Nanobody variants against a Rhodococcus STAS domain protein

The starting design is a 118-residue nanobody (VHH) that sits across helices and neighbouring loops of its target, a STAS domain-containing protein from Rhodococcus. All structures and binding effects described here are computed predictions rather than measurements.

Target: MTQDSPASLATLLADPVDTPFDLRVSDGIVHVSGDIDLVTAPRLENTVRGAVTASTTVRLDLSGVEFFSSAGVTALENVLRDLPGGIEAVIAPSPRVMRTLTILGLDRSVPVVADAAELAPR

Starting design: QVQLVETGGGLVQPGGSLKLSCAASGSVFSIVERGWYRQAPGKQRELVATMLSSGTTHSEDSVKGRFTISRDNAKNTVYLQMNSLKPEDTAVYYCNAYANLGGYKDYWGQGTQVTVSS

The predicted pose of the binder on its target:
Amino acid sequence: MTQDSPASLATLLADPVDTPFDLRVSDGIVHVSGDIDLVTAPRLENTVRGAVTASTTVRLDLSGVEFFSSAGVTALENVLRDLPGGIEAVIAPSPRVMRTLTILGLDRSVPVVADAAELAPR
Amino acid sequence: QVQLVETGGGLVQPGGSLKLSCAASGSVFSIVERGWYRQAPGKQRELVATMLSSGTTHSEDSVKGRFTISRDNAKNTVYLQMNSLKPEDTAVYYCNAYANLGGYKDYWGQGTQVTVSS
């Protein structure tokens, strides 16, 4: 093994920086991965708002999210306030993310489901 | 690495109070959430109280109004104030930290026994 592993260098460069954050919009679904914190929450808000504007309603796929802070809840509540009904459902949060959403009350504003199969086909 | 040490457990009569402490050491700045769990004999470990990264706290319904999580940042310590203790609160209490050290992971203390009996 004569060269440094990319995983070894990436681990050093990522600490204490964040896990890679990514947003992808496809067919009315906003797919999110990585962390939602004070740094990334504005991008989440802007992307979801844009997707709702383009498609009237969206589903938010959180299956790739490892940490979801209160800033993320605020971002989604801002969208829901400005564009009522624009977020149809939040899909597949991890158990820890689901707990955060429940503690902060997002599930009172939008359905949160463990599996997309719980929703009607689009 | 994150190490957690619980203290403050013991034997107490029903209606009594205890305050548990959980001191964190190691990569403490990587911790994003703290919590208290408990495990009674023959039962699954269950969440009791949690403190989110924002400082927002939550206590589960079975202990709401009786147990309160708090912190002292200077000591990297969280506390569980337990009031109006009941025999059903008897369990080993574990503190938890959720931290990002090249990935998100739960860290656990060794546990401290709380026994509520006359």
């Amino acid at each position: 093994m004569t060269q440094d592993s990319p995983a070894s260098l990436a681990t050093l460069l990522a600490d204490p920086v964040d896990t890679p954050f990514d947003l992808r919009v496809s067919d009315g679904i906003v797919h999110v991965s990585g962390d939602i914190d004070l740094v990334t929450a504005p991008r989440l808000e802007n992307t979801v708002r844009g997707a709702v504007t383009a498609s009237t309603t969206v589903r938010l796929d959180l299956s790739g999210v490892e940490f979801f802070s209160s800033a993320g809840v605020t971002a989604l509540e801002n969208v829901l306030r400005d564009l009522p009904g624009g977020i149809e459902a939040v899909i597949a949060p991890s158990p820890r993310v689901m707990r955060t959403l429940t503690i902060l009350g997002l599930d009172r504003s939008v359905p949160v489901v463990a599996d997309a199969a719980e929703l009607a086909p689009r | 690495q994150v190490q957690l040490v619980e203290t403050g457990g013991g034997l107490v009569q029903p209606g009594g109070s205890l305050k548990l402490s959980c001191a964190a050491s190691g990569s403490v700045f990587s911790i994003v959430e703290r919590g208290w769990y408990r495990q009674a004999p023959g039962k699954q470990r269950e969440l009791v109280a949690t403190m989110l990264s924002s400082g927002t706290t939550h206590s589960e319904d079975s202990v709401k109004g009786r147990f309160t999580i708090s912190r002292d940042n200077a000591k990297n310590t969280v506390y569980l104030q337990m009031n109006s203790l009941k025999p059903e609160d008897t369990a080993v209490y574990y503190c938890n930290a959720y931290a990002n050290l090249g990935g998100y992971k739960d860290y656990w203390g060794q546990g401290t026994q709380v026994t509520v009996s006359s």

Residues are numbered sequentially along each chain, not by an antibody scheme. The nanobody's V32 and E33 (CDR1) rest on target F67, and E33 forms a salt bridge with target R96. Framework residues Y37 and L47 meet target R99, the former through a hydrogen bond. In CDR2, L52 lies against target I103 and L104, and H58 also touches I103. CDR3 reaches target D35, E66, F67 and R96 through Y98, Y104 and D106, the last making a second salt bridge with R96.

Each variant is built on the incumbent, the best design so far, and compared with it. Edits always refer to the nanobody.

Variant 1. S53E changes a CDR2 serine that only grazes target F67 and S69. Flag on S53E: predicted affinity gain. The glutamate lies against both residues and hydrogen-bonds to the side chain and backbone of target S70. Its extra length probably brings a good hydrogen-bond acceptor to donors that serine could not reach. S53E is carried forward.

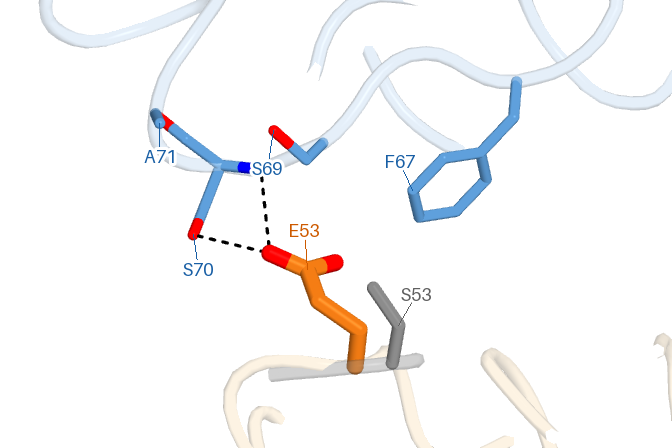
S53E beside target F67, S69, S70 and A71, with the old side chain in gray, the new one in orange and target residues in blue. These views use one predicted model apiece and draw its polar contacts as dashes; only those that persist from model to model count as bonds in the text.

Variant 2. N100S shortens a CDR3 asparagine in marginal contact with target D18. The N100S variant is expected to bind about as strongly as the incumbent. Serine keeps the same faint contact, so exchanging one small polar group for another seems to matter little here. The incumbent keeps N100.

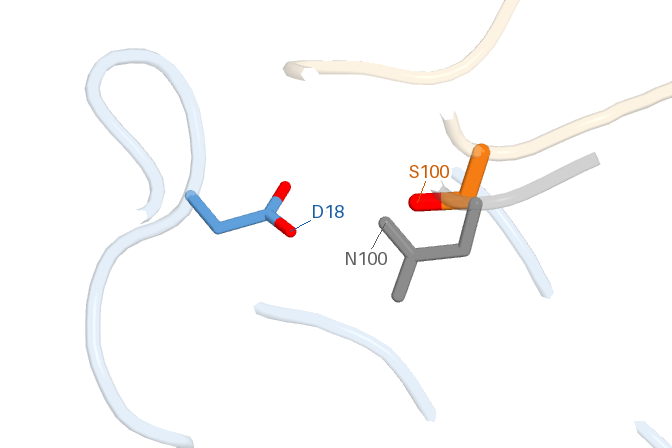
N100S and target D18.

Variant 3. Y104L replaces a CDR3 tyrosine that hydrogen-bonds to target D35 and lies against D35, E66 and F67. By the model's reckoning, the Y104L variant is a far weaker binder than the incumbent. It cannot be placed reliably on the target, so its contacts are unknown. Leucine has neither a flat ring nor a side-chain donor for the aspartate, and either omission could be costly. The edit is dropped.

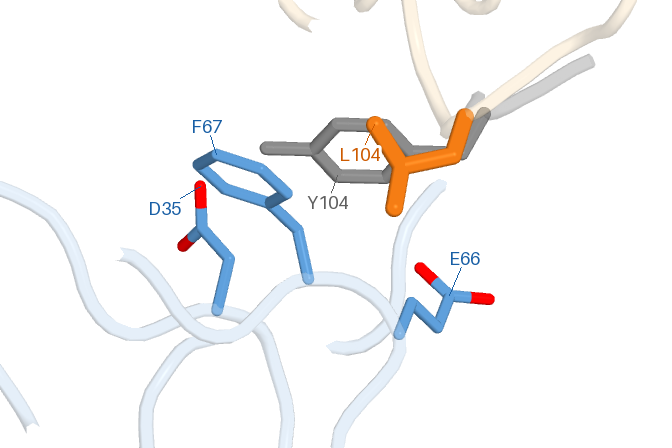
Y104L with target D35, E66 and F67.

Variant 4. Y98G removes a CDR3 side chain that rests on target R96 and hydrogen-bonds to the backbone of target E66. In the Y98G variant, the predicted interaction with the target is greatly weakened. No dependable binding arrangement emerges. Glycine presumably leaves a gap beside the arginine and may also loosen the base of CDR3. Y98 stays.

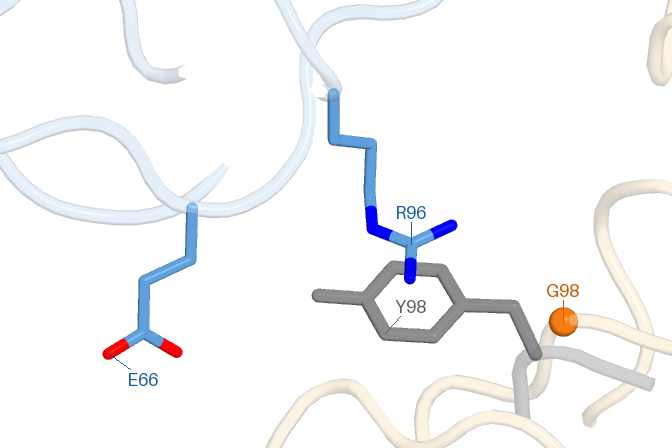
Y98G with target E66 and R96.

Variant 5. N100I puts isoleucine in place of the asparagine that brushes target D18. Flag on N100I: large predicted affinity loss. The model finds no convincing placement, and so faint an original contact does not explain the size of the effect. A hydrophobic, β-branched side chain may suit these acidic surroundings or the loop's shape poorly, whereas polar serine is tolerated. The edit is discarded.

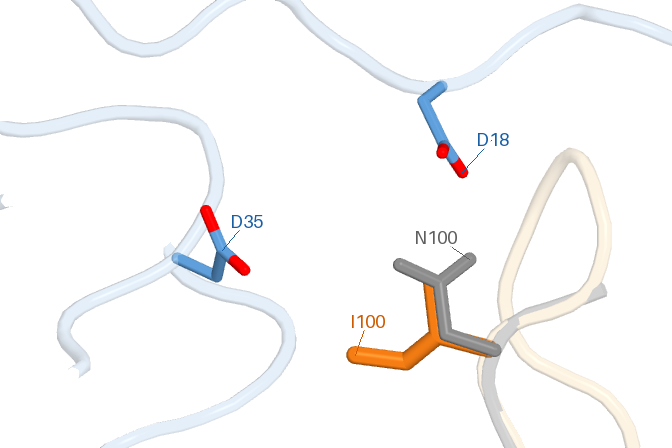
N100I with target D18 and D35.

Variant 6. L52V trims the CDR2 leucine that lies against target I103 and L104. The L52V variant is predicted to bind much less strongly. Its position on the target becomes uncertain. Valine is still hydrophobic, but it is one carbon shorter and branches next to the backbone, so it may fail to reach this nonpolar patch of helix. L52 is retained.

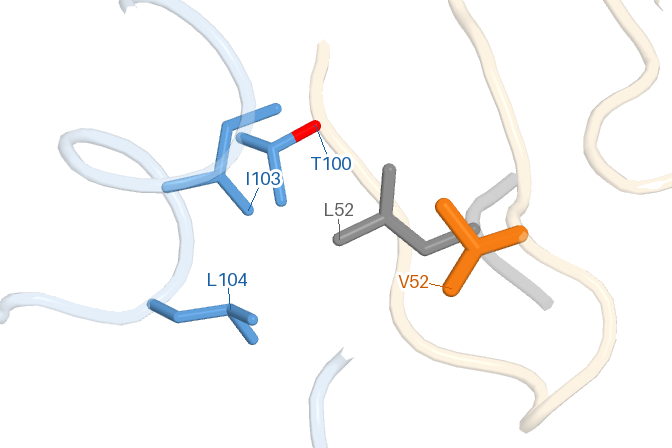
L52V with target T100, I103 and L104.

Variant 7. Y104W enlarges the ring that touches target D35, E66 and F67 and hydrogen-bonds to D35. By the model's reckoning, the Y104W variant is a stronger binder than the incumbent. Tryptophan keeps all three partners and the hydrogen bond. Its indole offers an NH donor on a broader flat surface, which probably covers the same site more fully. The incumbent now carries S53E/Y104W.

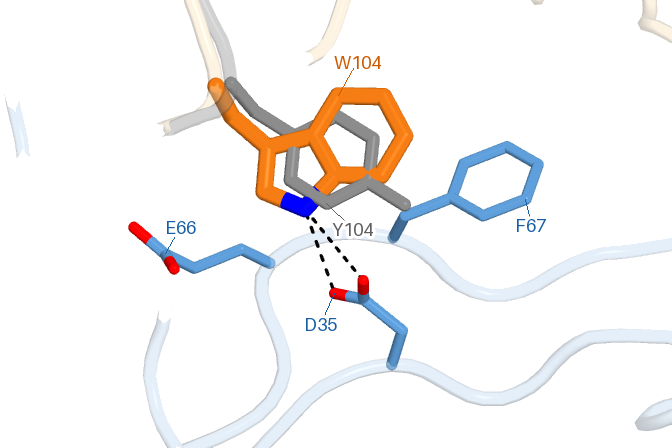
Y104W with target D35, E66 and F67.

Variant 8. G102L adds a side chain to a CDR3 glycine that has no consistent contact with the target. In the G102L variant, the modelled interaction is essentially preserved. Leucine finds no lasting partner either, and a hydrophobic group that is not buried against the target would have little to contribute. G102 stays.

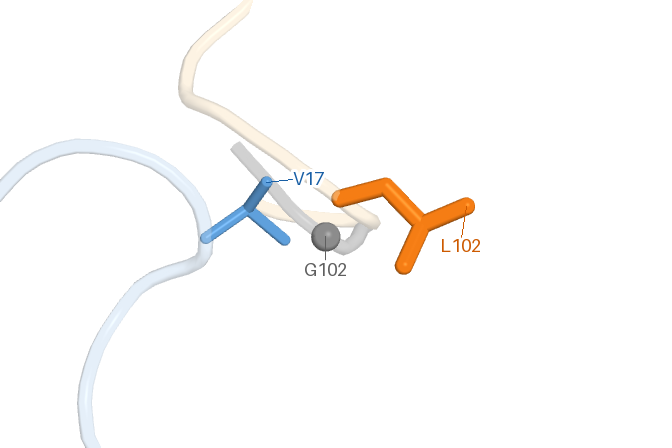
G102L and target V17.

Variant 9. L52W puts a large aromatic ring where leucine meets target I103 and L104. Flag on L52W: predicted affinity loss. Tryptophan keeps both contacts and adds target S69, S70 and T100, but the nanobody shifts. Its E33 gains a salt bridge with target R99, its S54 reaches target L38, and its L47 moves from target R99 to I103. Meanwhile, nanobody T56 loses its contact with target L104, and nanobody Y98 loses its hydrogen bond to the target E66 backbone. The ring seems to fit only by displacing the rest of the interface, so touching more residues brings no net benefit. The edit is not kept.

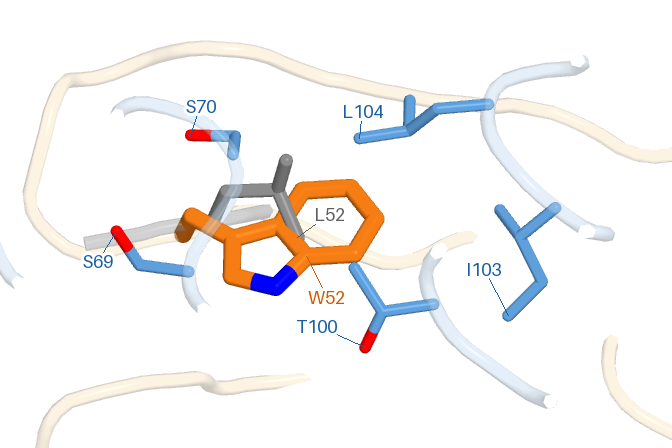
L52W with target S69, S70, T100, I103 and L104.

Variant 10. G103D introduces a charge at another CDR3 glycine with no stable target contact. The G103D variant probably binds about as strongly, going by the prediction. The nanobody settles somewhat differently, but the aspartate gains no regular partner and likely remains in solvent. The incumbent is unchanged.

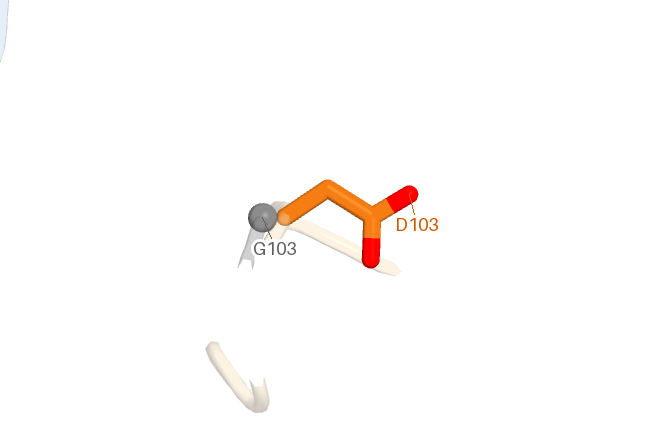
G103D, with no target residue close enough to be drawn.

Variant 11. L52M exchanges the leucine against target I103 and L104 for a longer, flexible side chain. By the model's reckoning, the L52M variant is a weaker binder than the incumbent. Methionine retains both contacts and adds target T100. As with tryptophan, nanobody E33 gains a salt bridge with target R99 while nanobody T56 comes away from target L104. The patch appears to select for leucine's shape as well as its hydrophobicity. L52 stays.

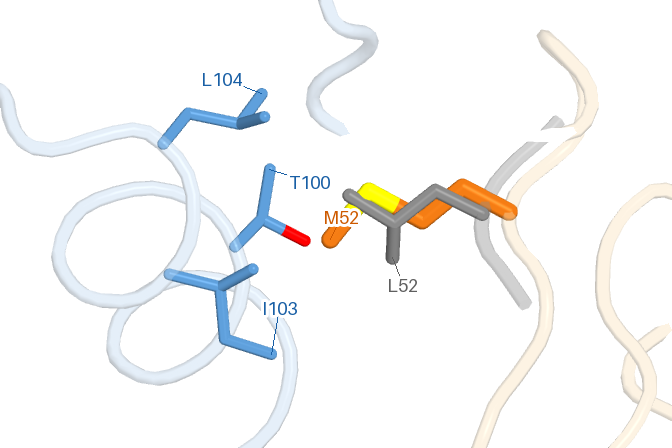
L52M with target T100, I103 and L104.

Variant 12. Y98N substitutes a small amide for the tyrosine that touches target R96 and hydrogen-bonds to the target E66 backbone. In the Y98N variant, the computed interaction is severely weakened, and the complex has no well-defined arrangement. Asparagine can form hydrogen bonds, but it is much shorter and lacks a ring. Together with Y98G, this suggests that the position needs bulk against the arginine. The edit is dropped.

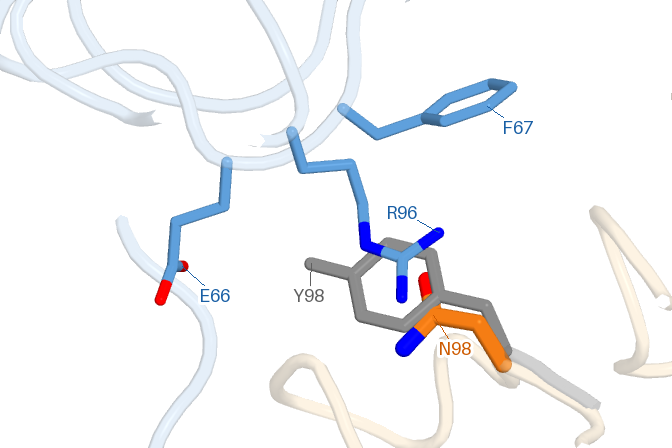
Y98N with target E66, F67 and R96.

Variant 13. G103Y places an aromatic ring on a CDR3 glycine that stays clear of the target. Flag on G103Y: no appreciable affinity change predicted. Tyrosine makes no persistent contact, much like aspartate before it, so this position seems to lie outside the working interface. G103 is retained.

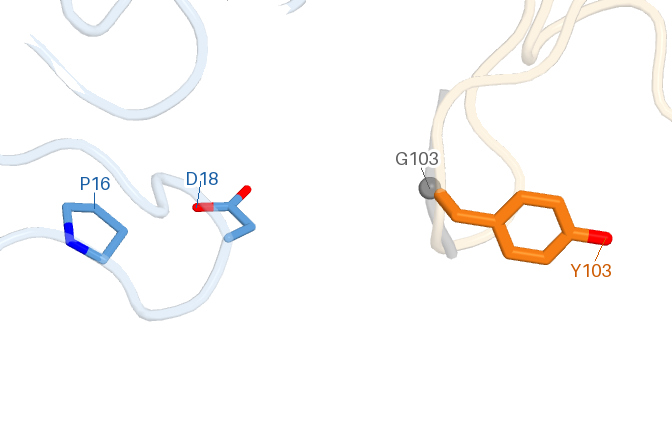
G103Y with target P16 and D18.

Variant 14. N100D converts an amide to an acid at a position that, in the current incumbent, lightly touches target D35. The N100D variant is expected to bind about as strongly. The new carboxylate sits near the like charges of target D18 and D35, yet no net penalty appears. Water may screen the repulsion, and aspartate preserves asparagine's size and polar character, unlike isoleucine. N100 stays.

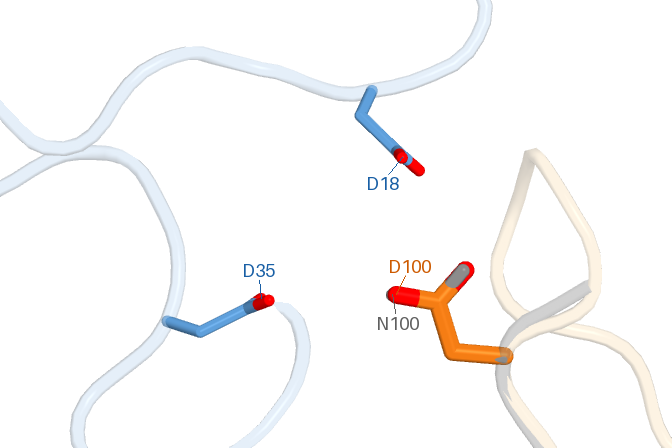
N100D with target D18 and D35.

Variant 15. K105M removes the charge from a CDR3 lysine with no regular target contact in the incumbent. By the model's reckoning, the K105M variant is about as good a binder as the incumbent. The nanobody's placement shifts, but methionine also remains unengaged, suggesting that little depends on this charge. K105 is kept.

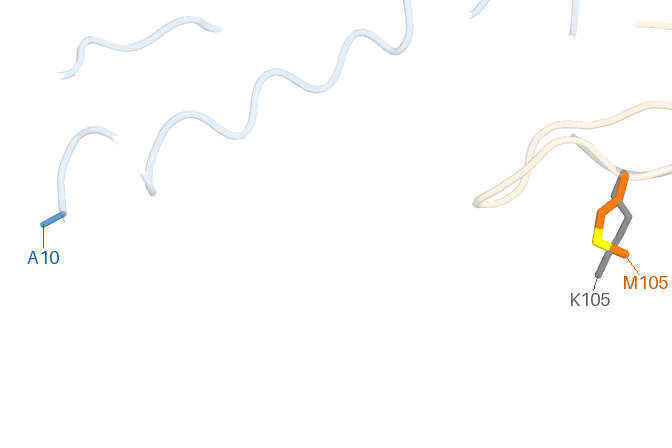
K105M and target A10.

Variant 16. L52E brings a carboxylate to the position facing target I103 and L104. In the L52E variant, the predicted interaction is drastically weakened. The model cannot settle on a bound arrangement. Burying a charge against two nonpolar side chains would mean shedding water with no compensating partner, which is the likely cost. The edit is discarded.

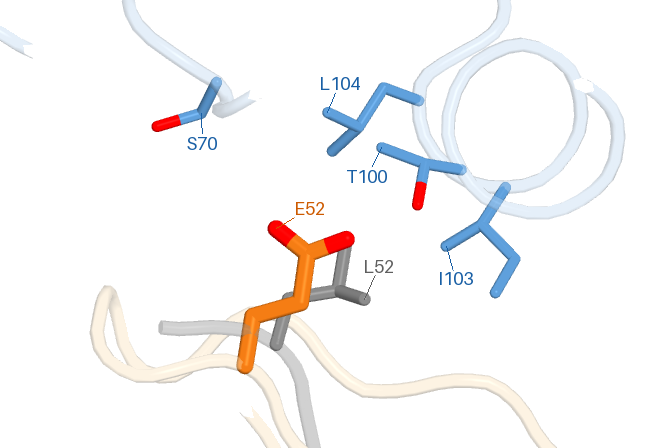
L52E with target S70, T100, I103 and L104.

Variant 17. W104D replaces the tryptophan that covers target D35, E66 and F67 and hydrogen-bonds to D35. Flag on W104D: predicted affinity loss. Aspartate holds no steady contact with the target, although nanobody E33 gains a contact with target R96 and a hydrogen bond to target T100. A short acid cannot supply the ring's surface and is probably repelled by target D35 and E66. The contacts leave unexplained why this loss is milder than the earlier one with Y104L. W104 stays.

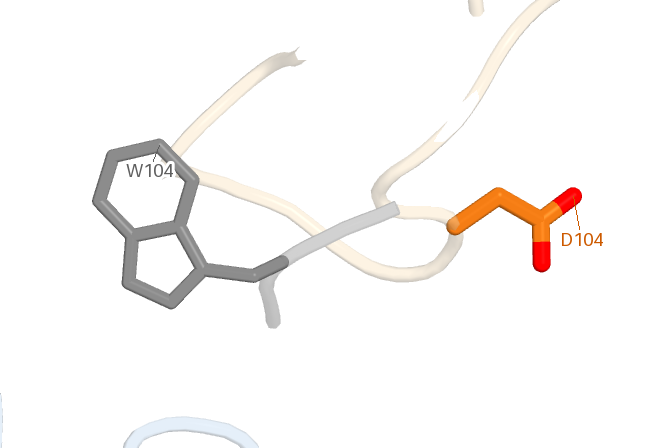
W104D, with no target residue close enough to be drawn.

Variant 18. Y98F removes the hydroxyl from the tyrosine that rests on target R96 and hydrogen-bonds to the target E66 backbone. The Y98F variant is predicted to bind more strongly. Phenylalanine gives up the hydrogen bond but keeps the arginine contact. With the glycine and asparagine results, this points to the ring as the important feature. The contacts do not account for the gain itself, though the hydroxyl may cost more to desolvate than its hydrogen bond repays. Y98F is carried forward.

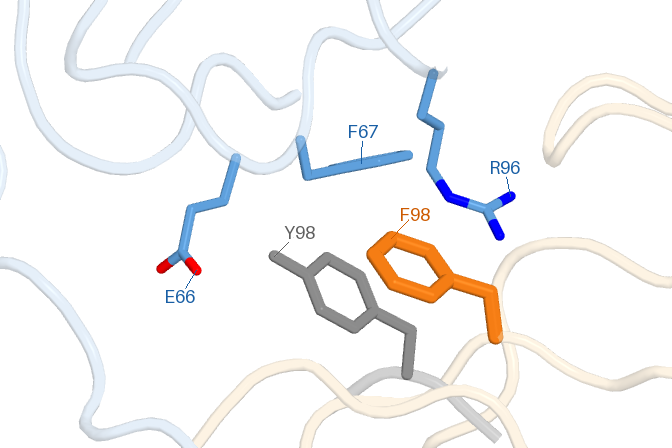
Y98F with target E66, F67 and R96.

The best design overall is S53E/Y98F/Y104W, which is predicted to bind far better than the starting design and has a confidently modelled interface.

Final design: QVQLVETGGGLVQPGGSLKLSCAASGSVFSIVERGWYRQAPGKQRELVATMLESGTTHSEDSVKGRFTISRDNAKNTVYLQMNSLKPEDTAVYYCNAFANLGGWKDYWGQGTQVTVSS

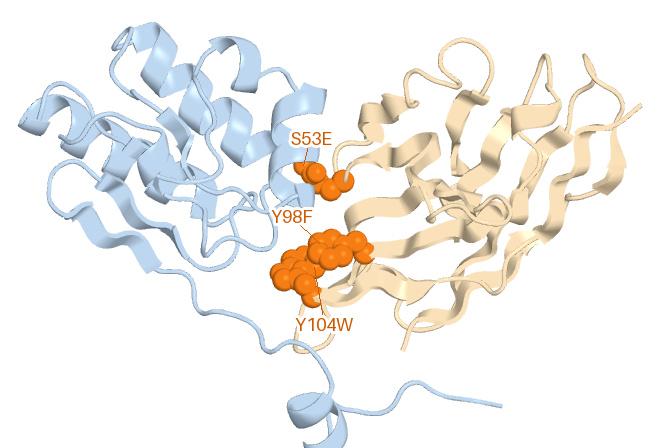
The whole final complex, with the target in pale blue, the nanobody in pale orange and the side chains that differ from the start as orange spheres.

For this target, the predictions favor an interface carried by four nanobody positions. Position 52 needs leucine against target I103 and L104. Position 53 benefits from a glutamate long enough to hydrogen-bond to target S70. Position 98 needs an aromatic ring against target R96, with phenylalanine preferred to tyrosine. Position 104 does best with a broad ring that covers target E66 and F67 and donates a hydrogen bond to D35, with tryptophan preferred to tyrosine.

Around these, the final model retains salt bridges from nanobody E33 and D106 to target R96, along with contacts from nanobody V32, Y37, L47, T56 and H58, none of which is tested by an edit. It also shows nanobody N100 hydrogen-bonding to target D18 and nanobody K105 pairing with target D15, although earlier substitutions suggest that neither residue is essential.

The predictions favor keeping nanobody position 100 small and polar, and they show little preference among the residues tried at 102, 103 and 105. They argue against removing the ring at 98 or 104, placing isoleucine at 100, or replacing L52 with anything shorter, longer, bulkier or charged.